Mutations in a minibinder designed against ACR

The target is ACR from Methanosphaera, and the sequence shown may be a single domain of it.

Target sequence: MYELVIYNNKIEQKHIKLEYASNFYKRLIGLMFKNTIKPLLFTQKTSKRHFSSIHTFFMKKTIDILYISEDNKILEYVTLPPWKMYIPKNNQTKYIIELPKNTIKKNKITTNTTIEVVKRI

Starting binder sequence: QTRKERSKNFLRYMYRQIELNKEEISKKDRKKIIKLLDAIRDEVSKQGPDIKKIEKLLDKLFKILEQ

Computed backbone of the complex, before any changes:
């Protein structure tokens, strides 16, 4: 099981449980047709930007997206309405996290926010 | 965005993803997926596309992707 841990300051933590897109078909489908957006994690085999594209085809809701490096740095983030595609500007992405709309705003996430992508047993 | 533009963008994305990730797709599934994408592309390109036919082709495609 994976979690996104968000630190507001050194003491306070917030935990978001992540579903995991474990194969190509799950990565391709993503959150298509979902009435409820559950946070979804993608792990990338290559950091080249064109392999980290995200789509919202057939989605019912706008989502927030975090692009995260292997060392848990937030590289960029975007809010993407349905029927769009986005290719990240960076070539360092290891983790992509799709989140419900307003998760970034609600948790005051910026590229300076300390986070951790953690695998739990 | 129009329905036709959305379909073209979706098809372009799908073809690219199948090519970029061809090593993760069985030869059997890749052949089925490409055949369905080609059929959707051909129908969308018609002067009077049959929307119900396109929806049925999409259902077949997504059943493969949801396995």
């Amino acid at each position: 099981m994976y979690e996104l841990v968000i630190y507001n300051n050194k003491i306070e933590q917030k935990h978001i449980k992540l579903e995991y897109a474990s194969n190509f078909y799950k990565r391709l489908i993503g959150l298509m047709f979902k009435n409820t957006i559950k946070p979804l994690l993608f792990t990338q085999k290559t950091s080249k930007r064109h392999f980290s594209s995200i789509h919202t085809f057939f989605m019912k809701k706008t989502i927030d997206i975090l692009y995260i490096s292997e060392d848990n740095k937030i590289l960029e983030y975007v809010t993407l309405p349905p029927w769009k595609m986005y290719i990240p500007k960076n070539n360092q992405t290891k983790y992509i996290i799709e989140l419900p709309k307003n998760t970034i705003k609600k948790n005051k996430i910026t590229t300076n926010t300390t986070i951790e992508v953690v695998k739990r047993i | 965005q129009t329905r036709k533009e959305r379909s073209k963008n979706f098809l372009r994305y799908m073809y690219r993803q199948i090519e970029l990730n061809k090593e993760e797709i069985s030869k059997k599934d890749r052949k089925k997926i490409i055949k369905l994408l080609d059929a959707i592309r051909d129908e969308v390109s018609k002067q009077g596309p049959d929307i119900k036919k396109i929806e049925k082709l999409l259902d077949k495609l997504f059943k493969i992707l949801e396995q």

All structures and outcomes described here are computed rather than measured, and may not reflect real binding.

For the binder carrying Y13→W, association with the target is predicted to be disfavored relative to the starting design, which remains the incumbent. In the binder's first helix, Y13 rests against target H55, F57 and M85. Tryptophan keeps these partners, reaches target L28 and donates a hydrogen bond to target S53. The contacts therefore do not explain the loss, although the larger ring may fit with some strain.

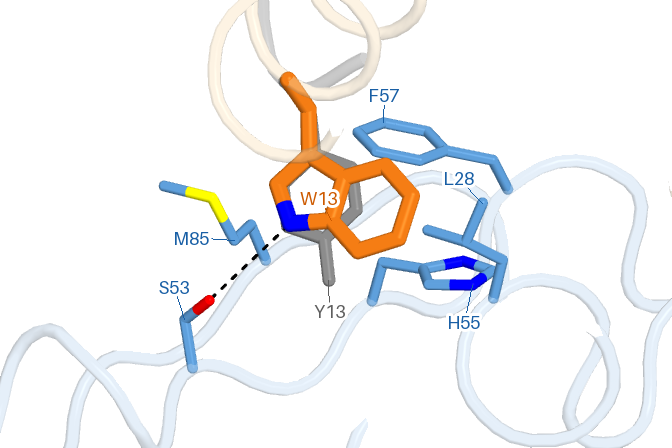
Y13→W beside target L28, S53, H55, F57 and M85, with the old side chain in gray, the new one in orange and target residues in blue. Throughout, dashed lines are the polar contacts of just the one model drawn; the text goes by what most predictions agree on, which may be fewer bonds.

Against the incumbent, the variant with R6→L, E24→K, I33→Q and E66→K loses heavily on predicted affinity and is discarded. It has no reliable bound structure, so only the old contacts are informative. Binder R6 lies against target W83, while binder I33 and E66 only graze the target. Binder E24 touches target F24 and forms salt bridges with target R27 and K45. A lysine there could repel those positive residues, but its effect cannot be separated from the other mutations.

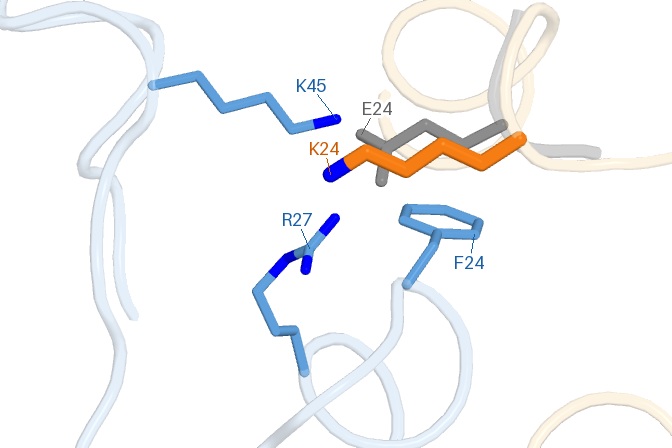
E24→K near target F24, R27 and K45, with the mutant superimposed on the incumbent's pose.

Against the target, the form with M14→P, N21→G, F62→I and E66→V is expected to perform far worse than the incumbent, which stays. No dependable pose emerges. In the first helix, M14 and N21 had contacted target L28 and F24, respectively, and both proline and glycine tend to destabilize helices. In the third helix, F62 had nestled against target M32, F33 and F58, a hydrophobic patch that the shorter isoleucine may fill poorly.

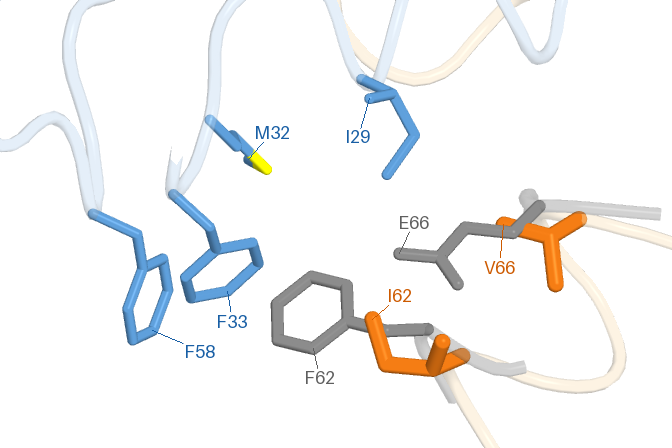
F62→I and E66→V near target I29, M32, F33 and F58, with the mutant superimposed on the incumbent's pose.

Consider F10→H, M14→R, R16→H and F62→L, which together greatly worsen predicted binding and are not retained. The mutant cannot be placed on the target with confidence. Binder R16 had been only marginally in contact with target H50, but F10 had covered target F57 and F58. Polar side chains at positions 10 and 14, along with the loss of the ring at 62, plausibly erode the hydrophobic center of the interface.

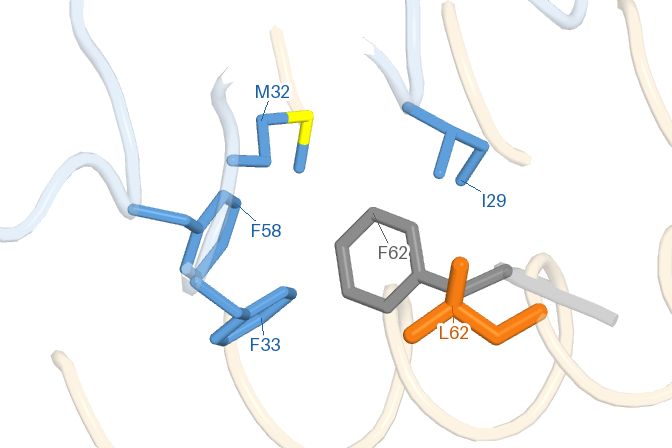
F62→L beside target I29, M32, F33 and F58.

For the K32→E variant, predicted binding to the target persists essentially unchanged, and the incumbent stands. Neither side chain at this position in the second helix makes a lasting target contact, which probably explains why the charge reversal is tolerated. Elsewhere, binder Q17 gains contact with target F24, to no evident benefit.

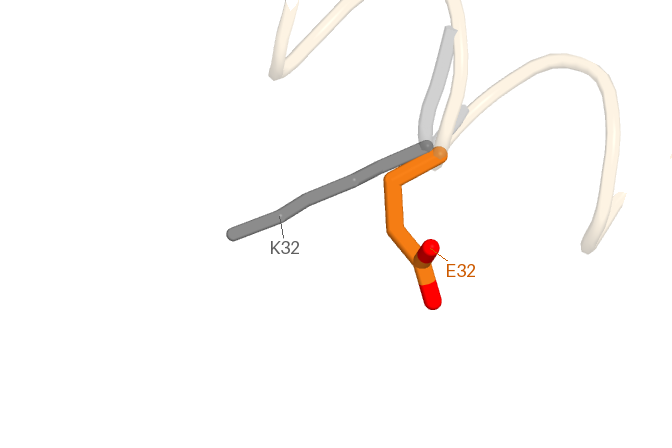
K32→E, with no target residue close enough to be drawn.

The thing to know about E24→D is that it leaves the modelled interaction about as strong as before, so it is not adopted. The shorter aspartate still touches target F24 and pairs with target K45, but loses the salt bridge to target R27. That bridge appears dispensable when the negative charge and the other contacts remain.

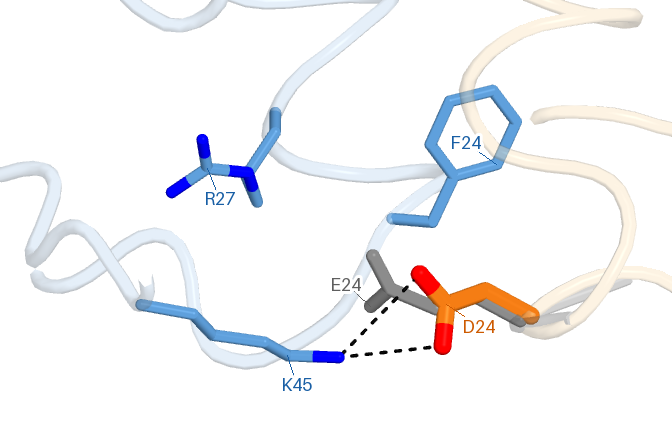
E24→D beside target F24, R27 and K45.

For the binder carrying Y13→L, computed association is disfavored relative to the incumbent, and tyrosine stays. The contacts with target H55, F57 and M85 give way to an uncertain pose. Leucine is hydrophobic but lacks a flat aromatic face. Taken with the tryptophan result, this suggests that the site selects for a ring of about tyrosine's size.

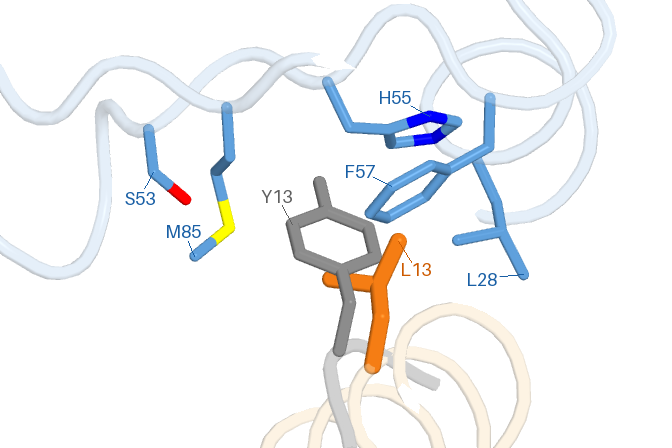
Y13→L beside target L28, S53, H55, F57 and M85.

Against the incumbent, the Q17→K variant wins on predicted affinity by a wide margin and becomes the new incumbent. Glutamine, in the first helix, had touched target L28 and formed a hydrogen bond with target S53. Lysine preserves these interactions, lies along target F24, and adds hydrogen bonds to the backbone of target F51 and S53. Its long hydrocarbon stem suits the nonpolar residues, while its charged amine can donate to backbone carbonyls, a pairing that likely underlies the gain. Binder Y13 also engages more closely, contacting target S53 and I54 and forming a hydrogen bond with the S53 backbone.

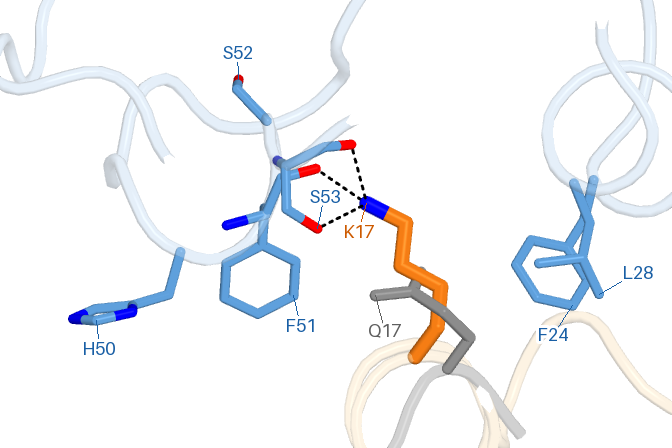
Q17→K beside target F24, L28, H50, F51, S52 and S53.

Against the target, the form with R16→Y, E24→D, I33→V and L65→I is predicted to perform far worse than the incumbent and is dropped. Binder Y16 gains hydrogen bonds to target H50, and D24 keeps the salt bridges, but much of the packing loosens. Binder D24 leaves target F24, and V33, in the second helix, hardly reaches target Y25, where isoleucine had been seated. In the third helix, I65 keeps target Y25 and I29 but loses L28. Binder Y13 also slips from target S53 and I54, and binder K17 from target F24. The new hydrogen bonds apparently cannot offset these losses, though no single mutation can be blamed.

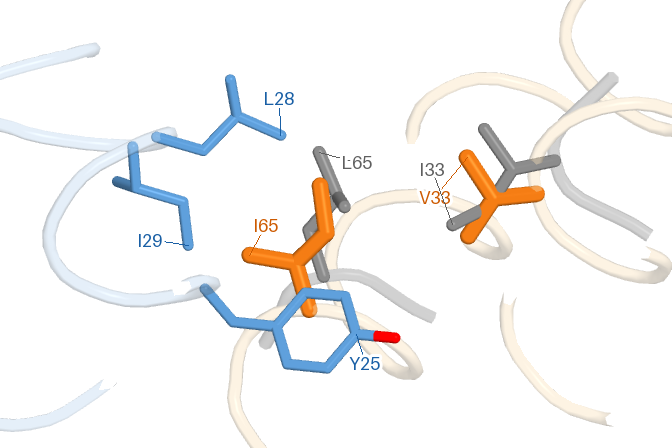
L65→I and I33→V beside target Y25, L28 and I29.

Consider E66→R, which tends to leave predicted binding alone and does not displace the incumbent. At the end of the third helix, glutamate had rested on target I29, whereas arginine rests on target F33. One peripheral contact replaces another, and neither charge finds a salt bridge, which may account for the tie.

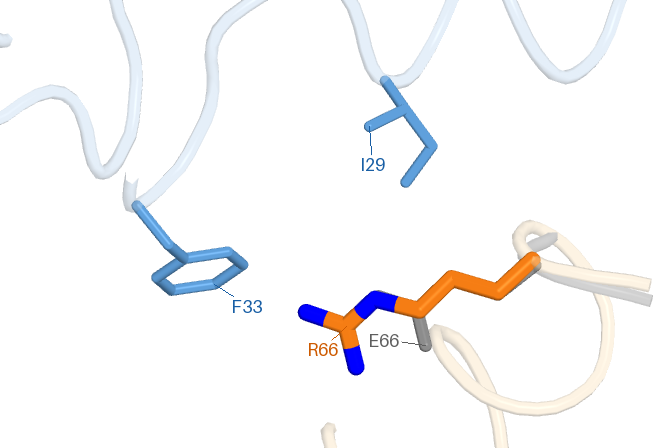
E66→R beside target I29 and F33.

For the variant with R6→W, I33→M, L65→F and E66→P, modelled binding deteriorates sharply, and the incumbent is kept. No trustworthy complex is obtained. The original residues had contacted target W83 at one end of the site and target Y25, L28 and I29 at the other. Phenylalanine may crowd the space that binder L65 had filled, and the adjacent proline may distort the helix end, but neither is tested alone.

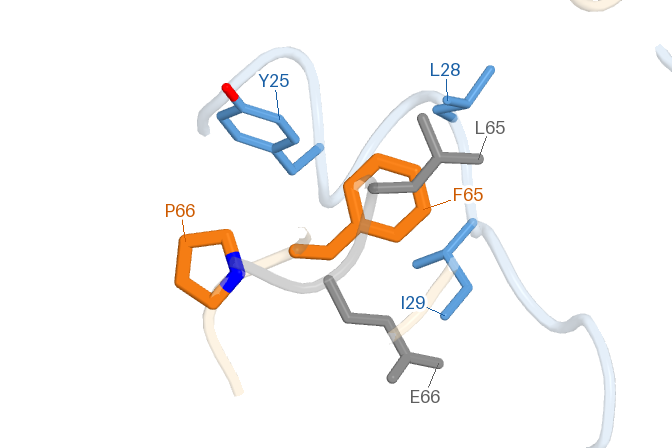
L65→F and E66→P beside target Y25, L28 and I29.

The thing to know about S45→K is that it has little effect on the predicted strength of the interaction, and it is not carried forward. This position in the binder's second helix has no persistent target contact with either residue, so the added charge presumably faces solvent.

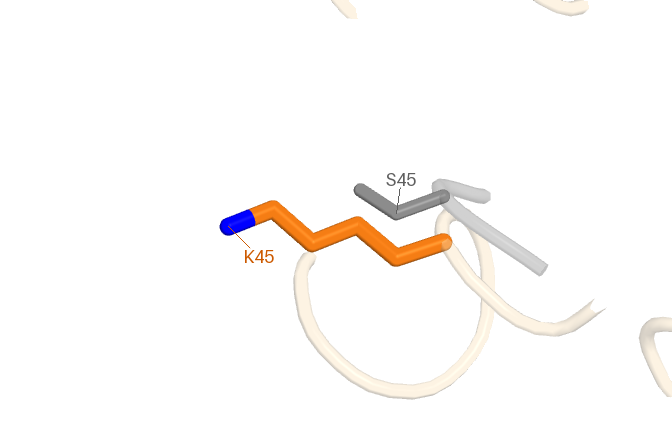
S45→K, with no target residue close enough to be drawn.

For the binder carrying Q1→M, Y13→F, R30→F and E66→R, predicted association is favored over the incumbent, and the whole set is carried forward. Binder F13 gives up tyrosine's hydrogen bond to the target S53 backbone but still fits against target S53, I54, H55, F57 and M85. This suggests that the six-membered ring matters more than the hydroxyl. Binder R66 now spans target I29 and F33, and binder N9 gains contact with target M85. Binder M1 only brushes target W83 and K84, and position 30 stays clear of the target. E66→R was neutral alone, and the other mutations are not isolated, so the gain belongs to the combination.

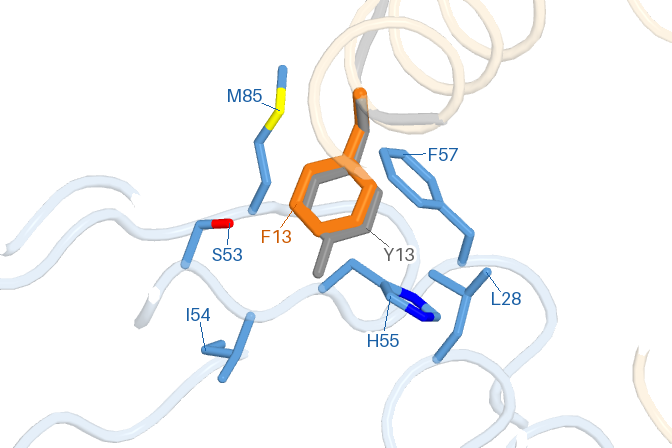
Y13→F beside target L28, S53, I54, H55, F57 and M85.

Against the new incumbent, the K60→E variant ties on predicted affinity and is not kept. Position 60 lies in the third helix and makes no sustained target contact with either charge. Binder M1 settles onto target K84, with no apparent advantage.

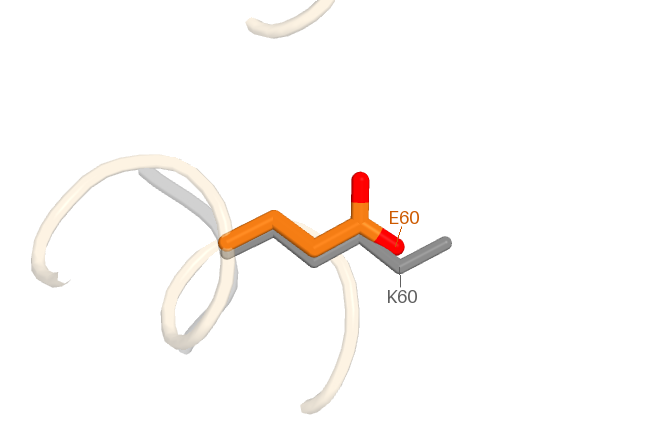
K60→E, with no target residue close enough to be drawn.

Against the target, the form with R6→M, L20→N, F62→I and I64→S is expected to perform far worse than the incumbent and is set aside. Its placement is unresolved. Binder R6 had contacted target W83, L20 had covered target H50 and F51, and F62 had bridged target I29, M32, F33 and F58, while I64 only skimmed target Y25. Smaller or more polar residues at 20, 62 and 64 may weaken both the interface and the binder's own fold.

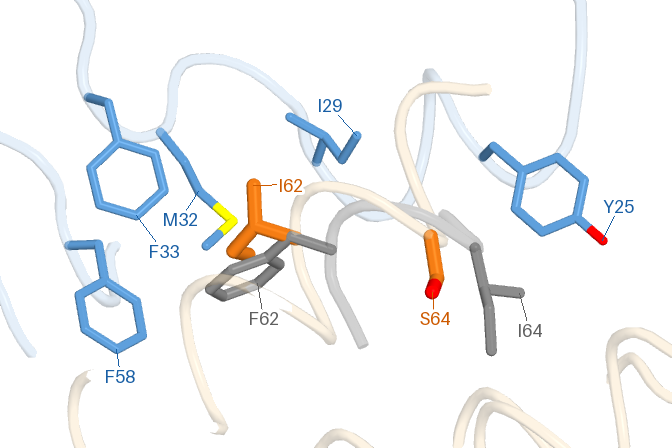
F62→I and I64→S beside target Y25, I29, M32, F33 and F58.

Consider R6→P, F10→Y, L58→F and L65→A, which together severely worsen computed binding and leave the incumbent in place. No credible pose is found. Proline may disrupt the first helix where it meets target W83. Binder F10 and L58 had both leaned on target F58, and enlarging them may crowd that spot. Alanine removes most of the side chain with which binder L65 had reached target Y25, L28 and I29. The individual contributions remain unknown.

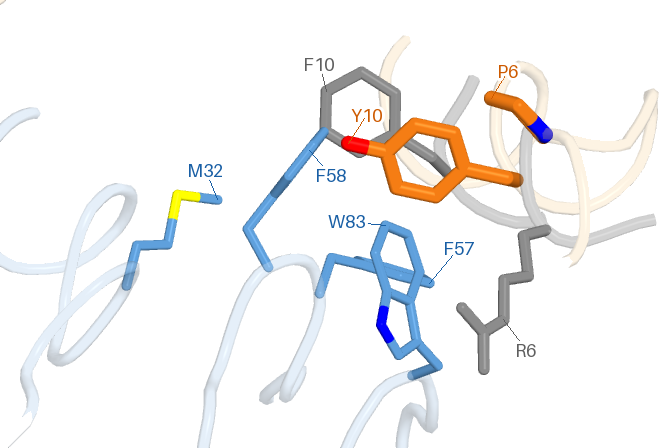
F10→Y and R6→P near target M32, F57, F58 and W83, with the mutant superimposed on the incumbent's pose.

The best design overall carries Q1→M, Y13→F, Q17→K, R30→F and E66→R. It is predicted to bind far better than the starting design, with a confidently modelled interface.

Final binder sequence: MTRKERSKNFLRFMYRKIELNKEEISKKDFKKIIKLLDAIRDEVSKQGPDIKKIEKLLDKLFKILRQ

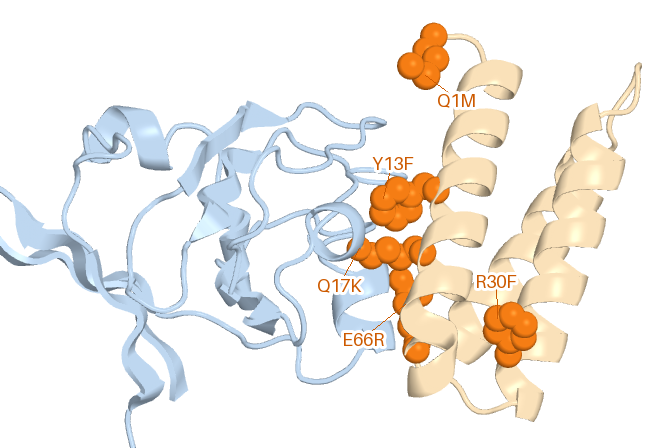
The whole final complex, with the target in pale blue, the binder in pale orange and side chains that differ from the start as orange spheres.

The predictions favor a binder that covers the target's hydrophobic surface with closely fitting side chains and adds well-placed polar contacts. The clearest preference is for lysine at binder position 17, lying along target F24 and L28 and donating hydrogen bonds to the F51 and S53 backbone. Position 13 favors phenylalanine or tyrosine against target H55, F57 and M85, with tryptophan and leucine both disfavored. Position 24 accepts either acidic residue opposite target R27 and K45.

The predictions also favor retaining binder F10, M14, L20, L58, F62 and L65 on the hydrophobic surface, and R6 against target W83, although these were changed only in groups. On the same indirect evidence, they argue against prolines in the contacting helices, a positive charge at 24, and shrinking, enlarging or adding polarity to those hydrophobic side chains. Charge changes made singly at binder positions 32, 45, 60 and 66 make little predicted difference.